# Fitting a nanobody to a charged helix on an OmpR family regulator

How can one binder accommodate positive, negative and oily side chains crowded onto the same helix? That is the problem at this site on a DNA-binding response regulator of the OmpR family from Phyllobacterium. Arginines cluster toward one end of the helix, while glutamates mingle with a phenylalanine and a valine toward the other, beside a short strand.

Target sequence: MTHLSKILIIVPDRGFRRSIEFALEVEGYKAVSFSTMDAASDEIQASKADCAVIDETALKNDSASWNTLRHVPIPVIMLVDRAHPFPEASFVRFLIKPVFGNALITEIRKLTGDKPDPSDTSLRENP

Starting nanobody (VHH): QVQLVESGGGSVQAGGSLRLSCAASGSTLSNYLMGWFRQAPGKEREGVAALLVSGGSTYYANSVKGRFTVSLDNAKNTVYLQMNSLKPEDTALYYCAAGKDDDSMPSFLGGMDYWGQGTQVTVSA

Predicted structure:
């Protein structure tokens, strides 16, 4: 079975969530999205996604909430508005918004080891 | 219930331009996410461009960014895909798709409920 890298998306803003879904699906990723951390809880704990892309607005703006990311069992990319993250977040990759698709795809490829050629979307599972 | 009809496909030499149209009927496009997709022979269908109608936000595949532009004519209830600097790699059957944008959408592609029949674009070297 040809597998596709599965990316978990947690982005409260619907328009932004759609843009991330599109950017990932165009590059051949399987995207599964949620608006809240709570809604995504079962999918996170299943540990079947290759990484999670999380908007900081899905977390409370305090270091304790960010420290909970240490318990997420898959790699995390955080999307942030500013370059001044909490000290407890040094273990997490960041991308400053607005996020262009190239930057996000590049970080995902580093975490998943996927091929850098986006035209190779034919690796998706055939019917 | 929305019906979508694509037009504007054809054959063109590399470097040329085409404009595809997607005329919608049965509903206004407010609150819709519109997408252009393409499928080349032997390949899976892939997203090309998208438009979030209510906010006017547009999104493009990296392979077409800077060359393709999606736009909306509200009066005609029609979405366009302007394709410039066409390459042989752009040869495909192009589809227009639409879905209501709400929190129940599982993903962008999974939320496309309405599809046109497609229009062929062929770009010769």

All structures and binding effects here come from computation, and none has been measured in a laboratory. Residues are numbered sequentially along each chain, without an antibody numbering scheme. Every swap is in the binder, and each mutant is made from and compared with the current lead, initially the starting nanobody.

## CDR1 and CDR3 along the helix

What does L33I do in CDR1, where the binder's leucine rests against the target's Arg18? Predicted binding is weaker, and no reliable pose emerges. Isoleucine is just as hydrophobic but branches closer to the backbone, so shape may matter here.

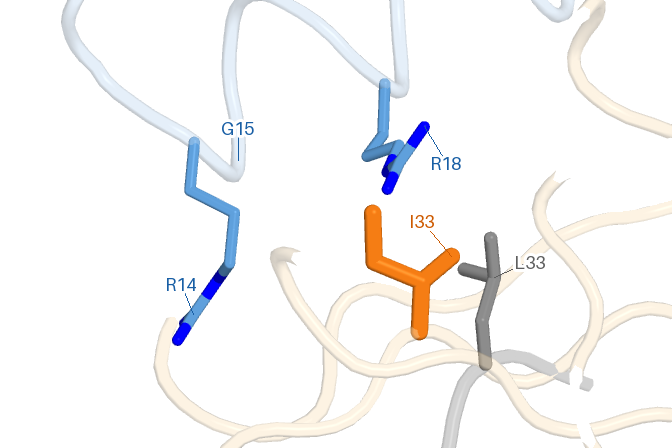
The L33I swap near the target's Arg14, Gly15 and Arg18, with the old side chain in gray, the new one in orange and target residues in blue. Dashes in these pictures mark polar contacts in a single prediction; a bond that most other predictions lack is treated as absent in the text.

What happens when D102V, S107R and F108S enter CDR3 together? The binder's Asp102 hydrogen-bonds through the backbone to the target's Arg18, and Ser107 bonds to Glu25. Phe108 lies against the target's Glu21 and Phe22, with a backbone hydrogen bond to Glu21.

The mutant has far weaker predicted binding and no dependable placement. Losing an aromatic ring and crowding a small residue's space could both hurt, but the three effects cannot be separated.

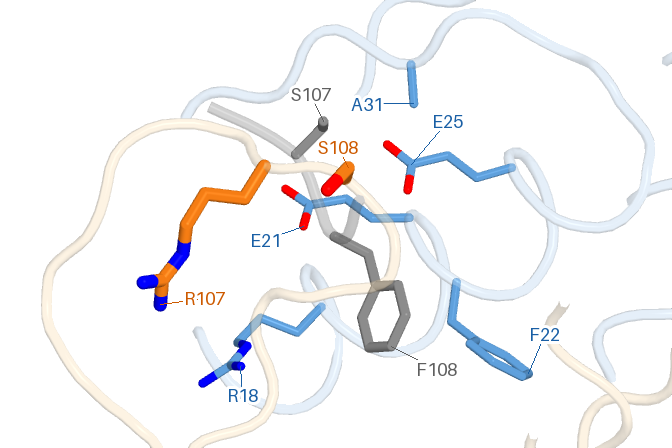
The S107R and F108S swaps with the target's Arg18, Glu21, Phe22, Glu25 and Ala31.

How does D103L fare, replacing a CDR3 aspartate that forms salt bridges with the target's Arg14 and Arg17? Predicted binding becomes much weaker, leaving the pose uncertain. Leucine is roughly aspartate's size but uncharged, so the arginines probably lose a partner they need.

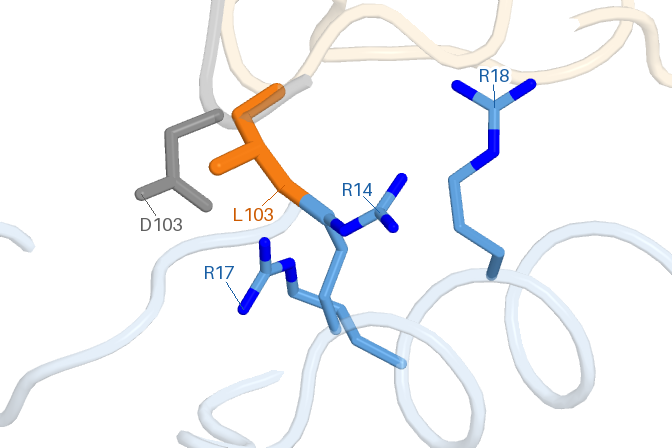
The D103L swap beside the target's Arg14, Arg17 and Arg18.

## CDR2 and CDR3 at either end of the site

What comes of L52I in CDR2, where the leucine only grazes the target's Gly15? Predicted binding is stronger, and this mutant becomes the current lead. Ile52 now leans on the target's Arg18, while the binder's Asp101 stops packing there but keeps its salt bridge. Branching next to the backbone may seat the side chain better beside the arginine's hydrocarbon stem.

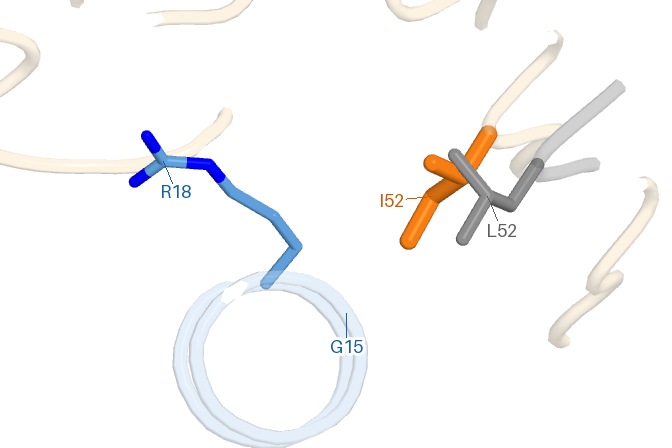
The L52I swap with the target's Gly15 and Arg18.

What does L109F do to a CDR3 position whose steady contact is a backbone hydrogen bond to the target's Glu25? The result is stronger predicted binding, and the swap is carried forward. Phe109 keeps that bond and spreads across the target's Phe22, Glu25 and Val26, while the binder's Phe108 gains a backbone bond to Glu25. A broad, nonpolar ring seems to cover this patch better than leucine does.

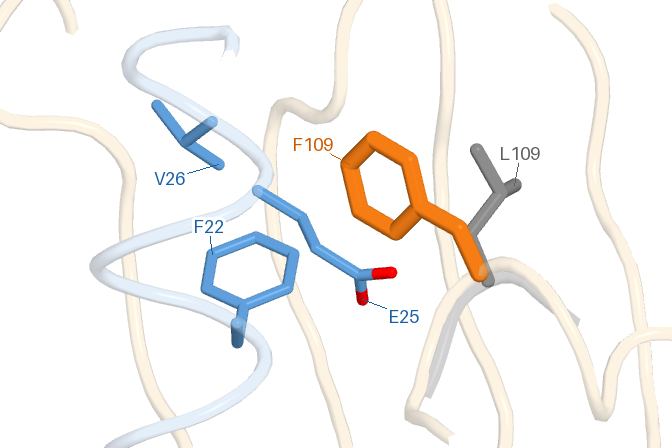
The L109F swap with the target's Phe22, Glu25 and Val26.

How about K100R, at a CDR3 lysine with no lasting contact to the target? Predicted binding is essentially unchanged, so the current lead stays. The arginine finds no steady partner either, which probably explains the indifference. The binder's Ala61 loses touch with the target's Val26 at no evident cost.

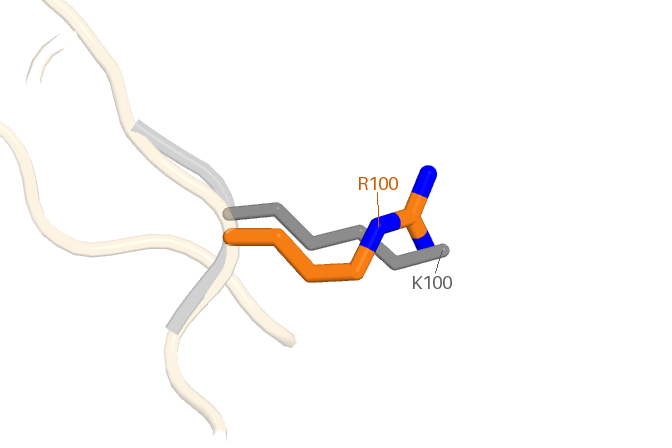
The K100R swap, with no target residue close enough to draw.

What follows from D101S? This CDR3 aspartate forms a salt bridge with the target's Arg18, and meets Arg14 through both packing and a backbone hydrogen bond. Predicted binding is far weaker, with no convincing pose. Serine can still hydrogen-bond, so the missing negative charge is the likely cause.

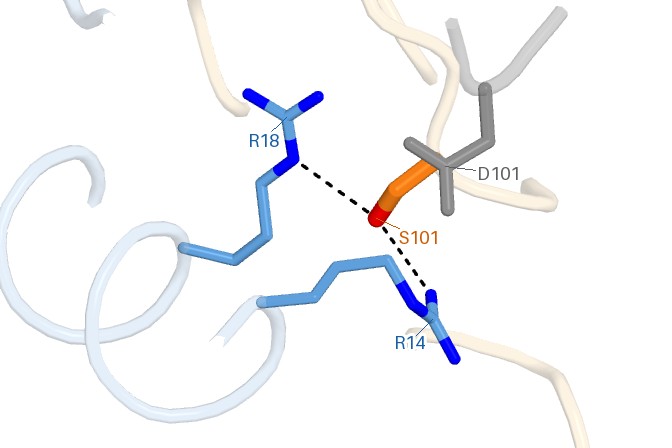
The D101S swap near the target's Arg14 and Arg18.

What does I52V do, shortening a side chain that in the current lead touches the target's Gly15 and Arg18? There is little change in predicted binding, and isoleucine is retained. Valine only brushes Arg18, so close packing there cannot be the whole benefit of Ile52. Both residues are nonpolar and branch at the beta carbon, which may matter more than reach.

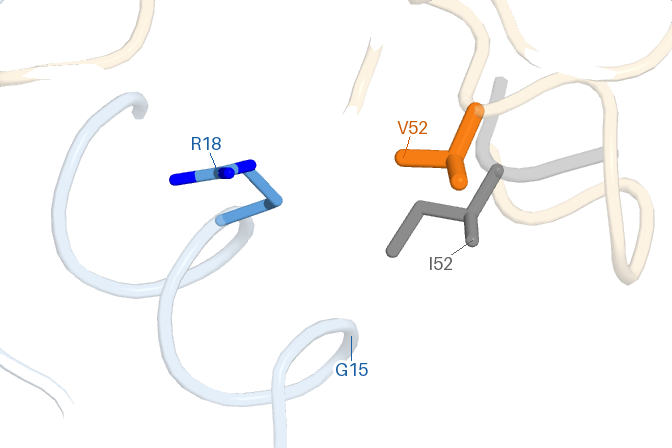
The I52V swap with the target's Gly15 and Arg18.

What is the effect of S107K, where the binder's serine hydrogen-bonds to the target's Glu25 and sits against Ala31? Predicted binding turns much weaker, and the mutant has no trustworthy placement. Lysine could in principle pair with the glutamate, but the space between helix and strand may be too tight for it. The earlier mutant carrying Arg107 fits that reading.

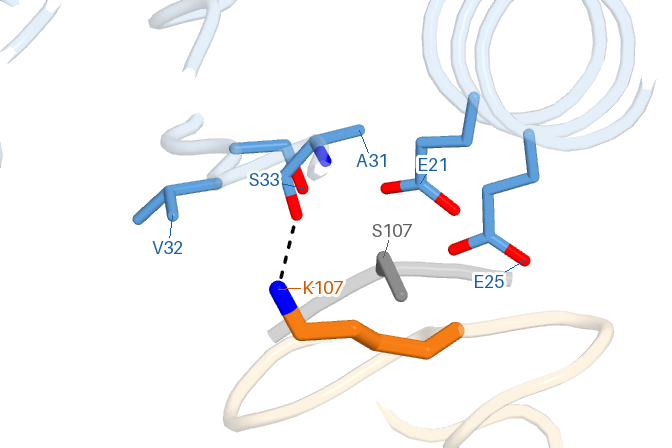
The S107K swap among the target's Glu21, Glu25, Ala31, Val32 and Ser33.

## Around the target's Phe22

How do A50S, I52L and F109L behave together? The binder's Ala50 touches the target's Phe22, Ile52 meets Gly15 and Arg18, and Phe109 covers Phe22, Glu25 and Val26 while bonding to Glu25.

Predicted binding is far weaker, and the pose is unresolved. Two swaps undo earlier gains, leaving the starting nanobody plus A50S. Since the starting nanobody does have a modelled pose, a polar hydroxyl beside Phe22 may add to the damage.

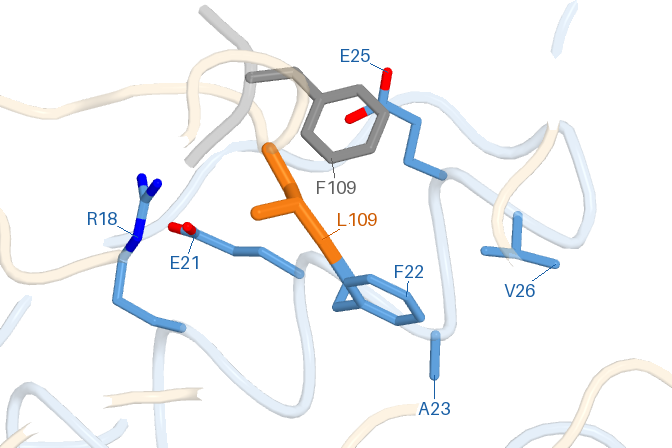
The F109L swap with the target's Arg18, Glu21, Phe22, Ala23, Glu25 and Val26.

What about Y59F, D103F and G110S? Tyr59 in CDR2 lies on the target's Ser19 and Phe22. In CDR3, Asp103 pairs with the target's Arg14 and Arg17, and Gly110 skims Glu25.

Much weaker binding is predicted, without a reliable pose. Removing the charge at 103 is the natural suspect given D103L, although this mutant does not isolate it.

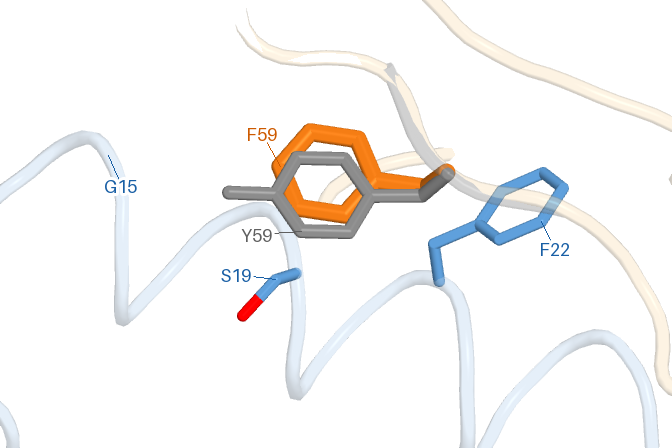
The Y59F swap near the target's Gly15, Ser19 and Phe22, with the mutant laid onto the earlier design's pose.

What does F109H do to the binder's ring covering the target's Phe22, Glu25 and Val26? It makes predicted binding far weaker, and no clear placement is found. Histidine is aromatic too, but smaller and more polar, which suggests that this patch needs a hydrophobic surface.

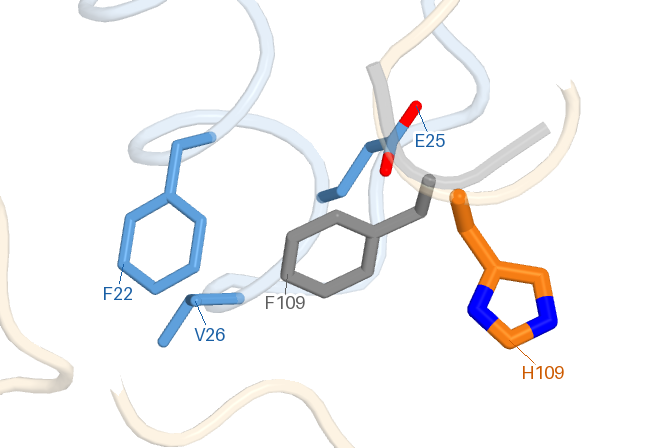
The F109H swap with the target's Phe22, Glu25 and Val26.

And F109K, at the same phenylalanine, which also has a backbone hydrogen bond to the target's Glu25? Predicted binding is much weaker. The pose shifts, and Lys109 keeps the backbone bond but none of the packing. The binder's Ser107 also leaves the target's Glu25 and Ala31.

Elsewhere, the binder's Asp101 gains a salt bridge to the target's Arg14, and Met105 a backbone bond to Arg18. These apparently cannot make up for the lost nonpolar cover.

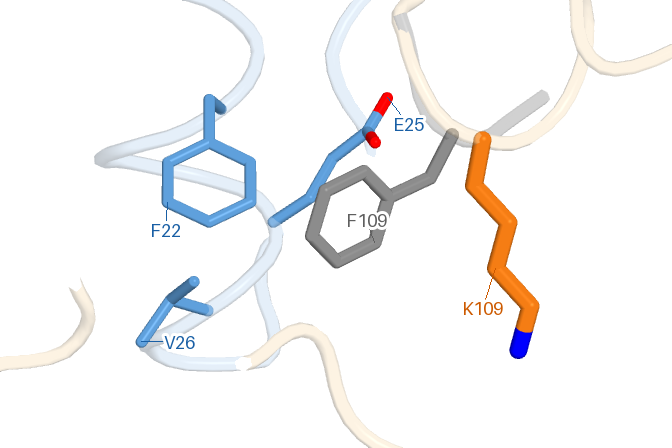
The F109K swap with the target's Phe22, Glu25 and Val26.

## CDR2 and the neighbors of the target's Arg18

How does I52E fare in place of the isoleucine against the target's Gly15 and Arg18? The mutant's predicted binding is far weaker, and its pose is in doubt. A nearby arginine does not guarantee a salt bridge. This position may face the nonpolar stem, where a carboxylate would give up water and gain little.

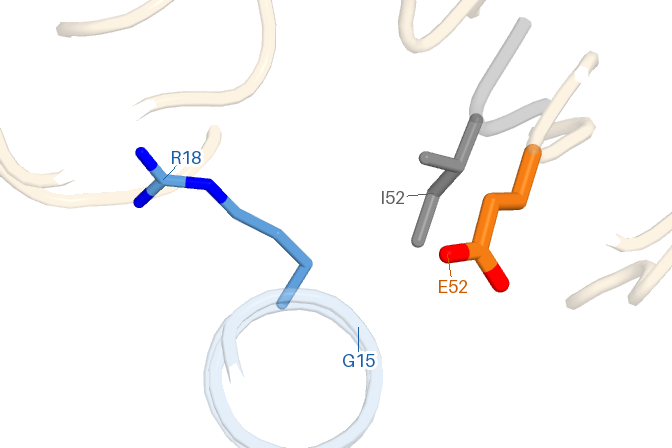
The I52E swap near the target's Gly15 and Arg18.

What happens with G55S, Y59F and G110A? Gly55 in CDR2 has no steady target contact, Tyr59 rests on the target's Ser19 and Phe22, and Gly110 just reaches Glu25.

Predicted binding is stronger, making this mutant the current lead. Phe59 keeps the tyrosine's contacts and adds the target's Arg18, while Ser55 and Ala110 gain none. Dropping the hydroxyl may let the ring settle closer, and replacing glycines may stiffen the loops, but no single swap can claim the gain.

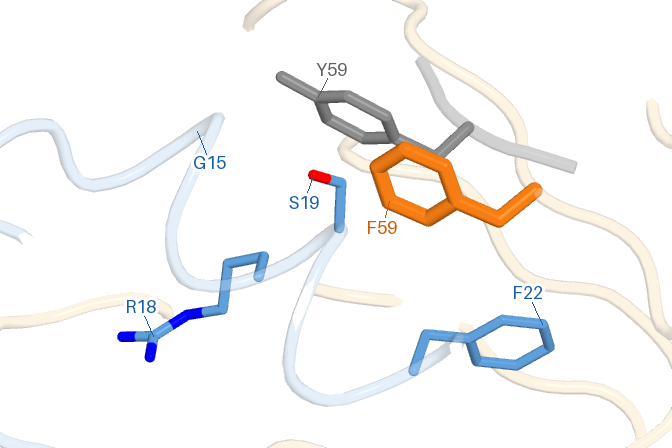
The Y59F swap with the target's Gly15, Arg18, Ser19 and Phe22.

What do L33I, F59Y and M105R do together? The binder's Leu33, Phe59 and CDR3 residue Met105 all lie against the target's Arg18, with Phe59 also on Ser19 and Phe22.

Weaker binding is predicted. Ile33 still touches Arg18, Tyr59 does not, and Arg105 packs there with its positive charge close to the target's own. Repulsion is plausible, though any of the swaps could contribute.

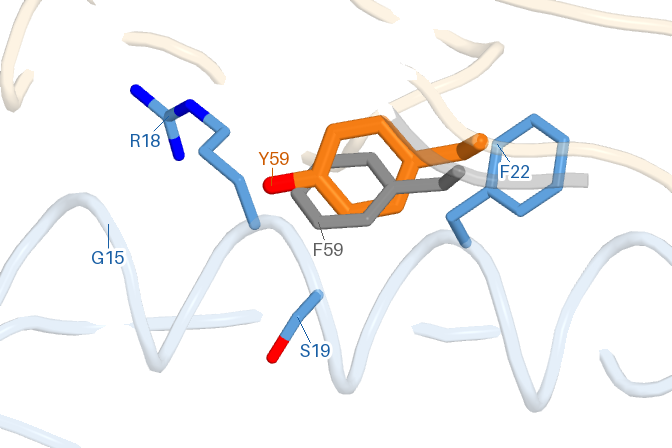
The F59Y swap with the target's Gly15, Arg18, Ser19 and Phe22.

What comes of A50I, at the CDR2 alanine touching the target's Phe22? Predicted binding is much weaker, and no credible pose appears. Alanine may already fill the available room, so that isoleucine pushes the helix away.

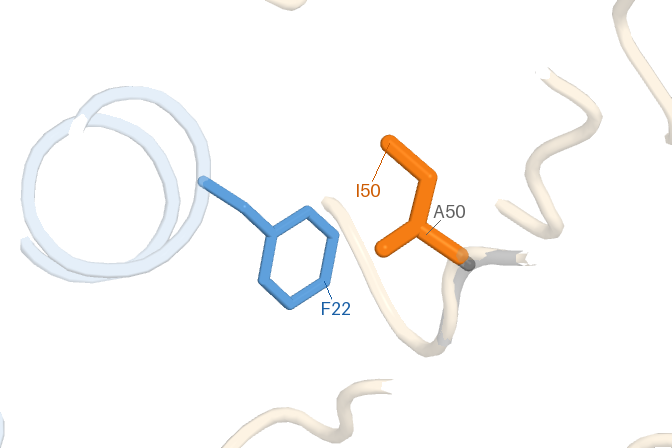
The A50I swap beside the target's Phe22, with the mutant laid onto the earlier design's pose.

What does M105R do alone, replacing the methionine that rests on the target's Arg18? Predicted binding is weaker. Arg105 still packs there but brings like charges together, and the binder's Phe59 loses its contact with Arg18. Repulsion probably unsettles this cluster, and this swap could account for much of the loss in the triple mutant that contains it.

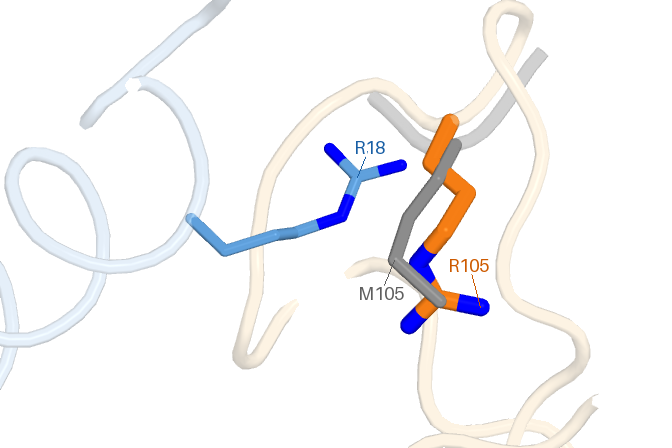
The M105R swap beside the target's Arg18.

## What does this target want from a binder?

The best design overall carries L52I, G55S, Y59F, L109F and G110A. Its predicted binding is far stronger than that of the starting nanobody, and its interface is modelled with confidence.

Its sequence: QVQLVESGGGSVQAGGSLRLSCAASGSTLSNYLMGWFRQAPGKEREGVAALIVSSGSTFYANSVKGRFTVSLDNAKNTVYLQMNSLKPEDTALYYCAAGKDDDSMPSFFAGMDYWGQGTQVTVSA

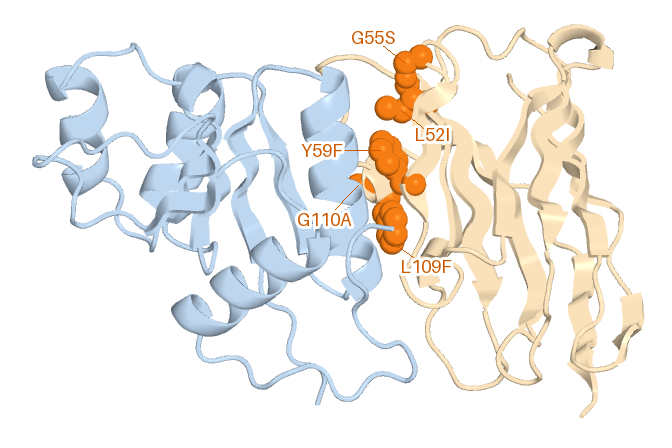
The whole final complex, with the target in pale blue, the binder in pale orange and side chains that differ from the start as orange spheres.

The predictions favor aspartates at binder positions 101 and 103, pairing with the target's Arg14, Arg17 and Arg18. The rest of Arg18's neighborhood suits nonpolar side chains: leucine at 33, isoleucine or valine at 52, and methionine at 105.

Around the target's Phe22, they favor a small alanine at 50 and a phenylalanine at 109 that extends over Glu25 and Val26. The binder's Phe59 and Phe108 also span Arg18 and Phe22, though neither is tested alone. A compact serine at 107 bonds to the target's Glu25, while the binder's Pro106 holds the strand at Ser33 through backbone hydrogen bonding.

The predictions argue against neutralizing either of those aspartates, adding bulk at 50 or 107, or putting a polar side chain at 109. They also disfavor glutamate at 52, arginine at 105 and lysine at 107 or 109. Even on this heavily charged helix, an opposite charge nearby is not enough reason to give up a close, uncharged fit.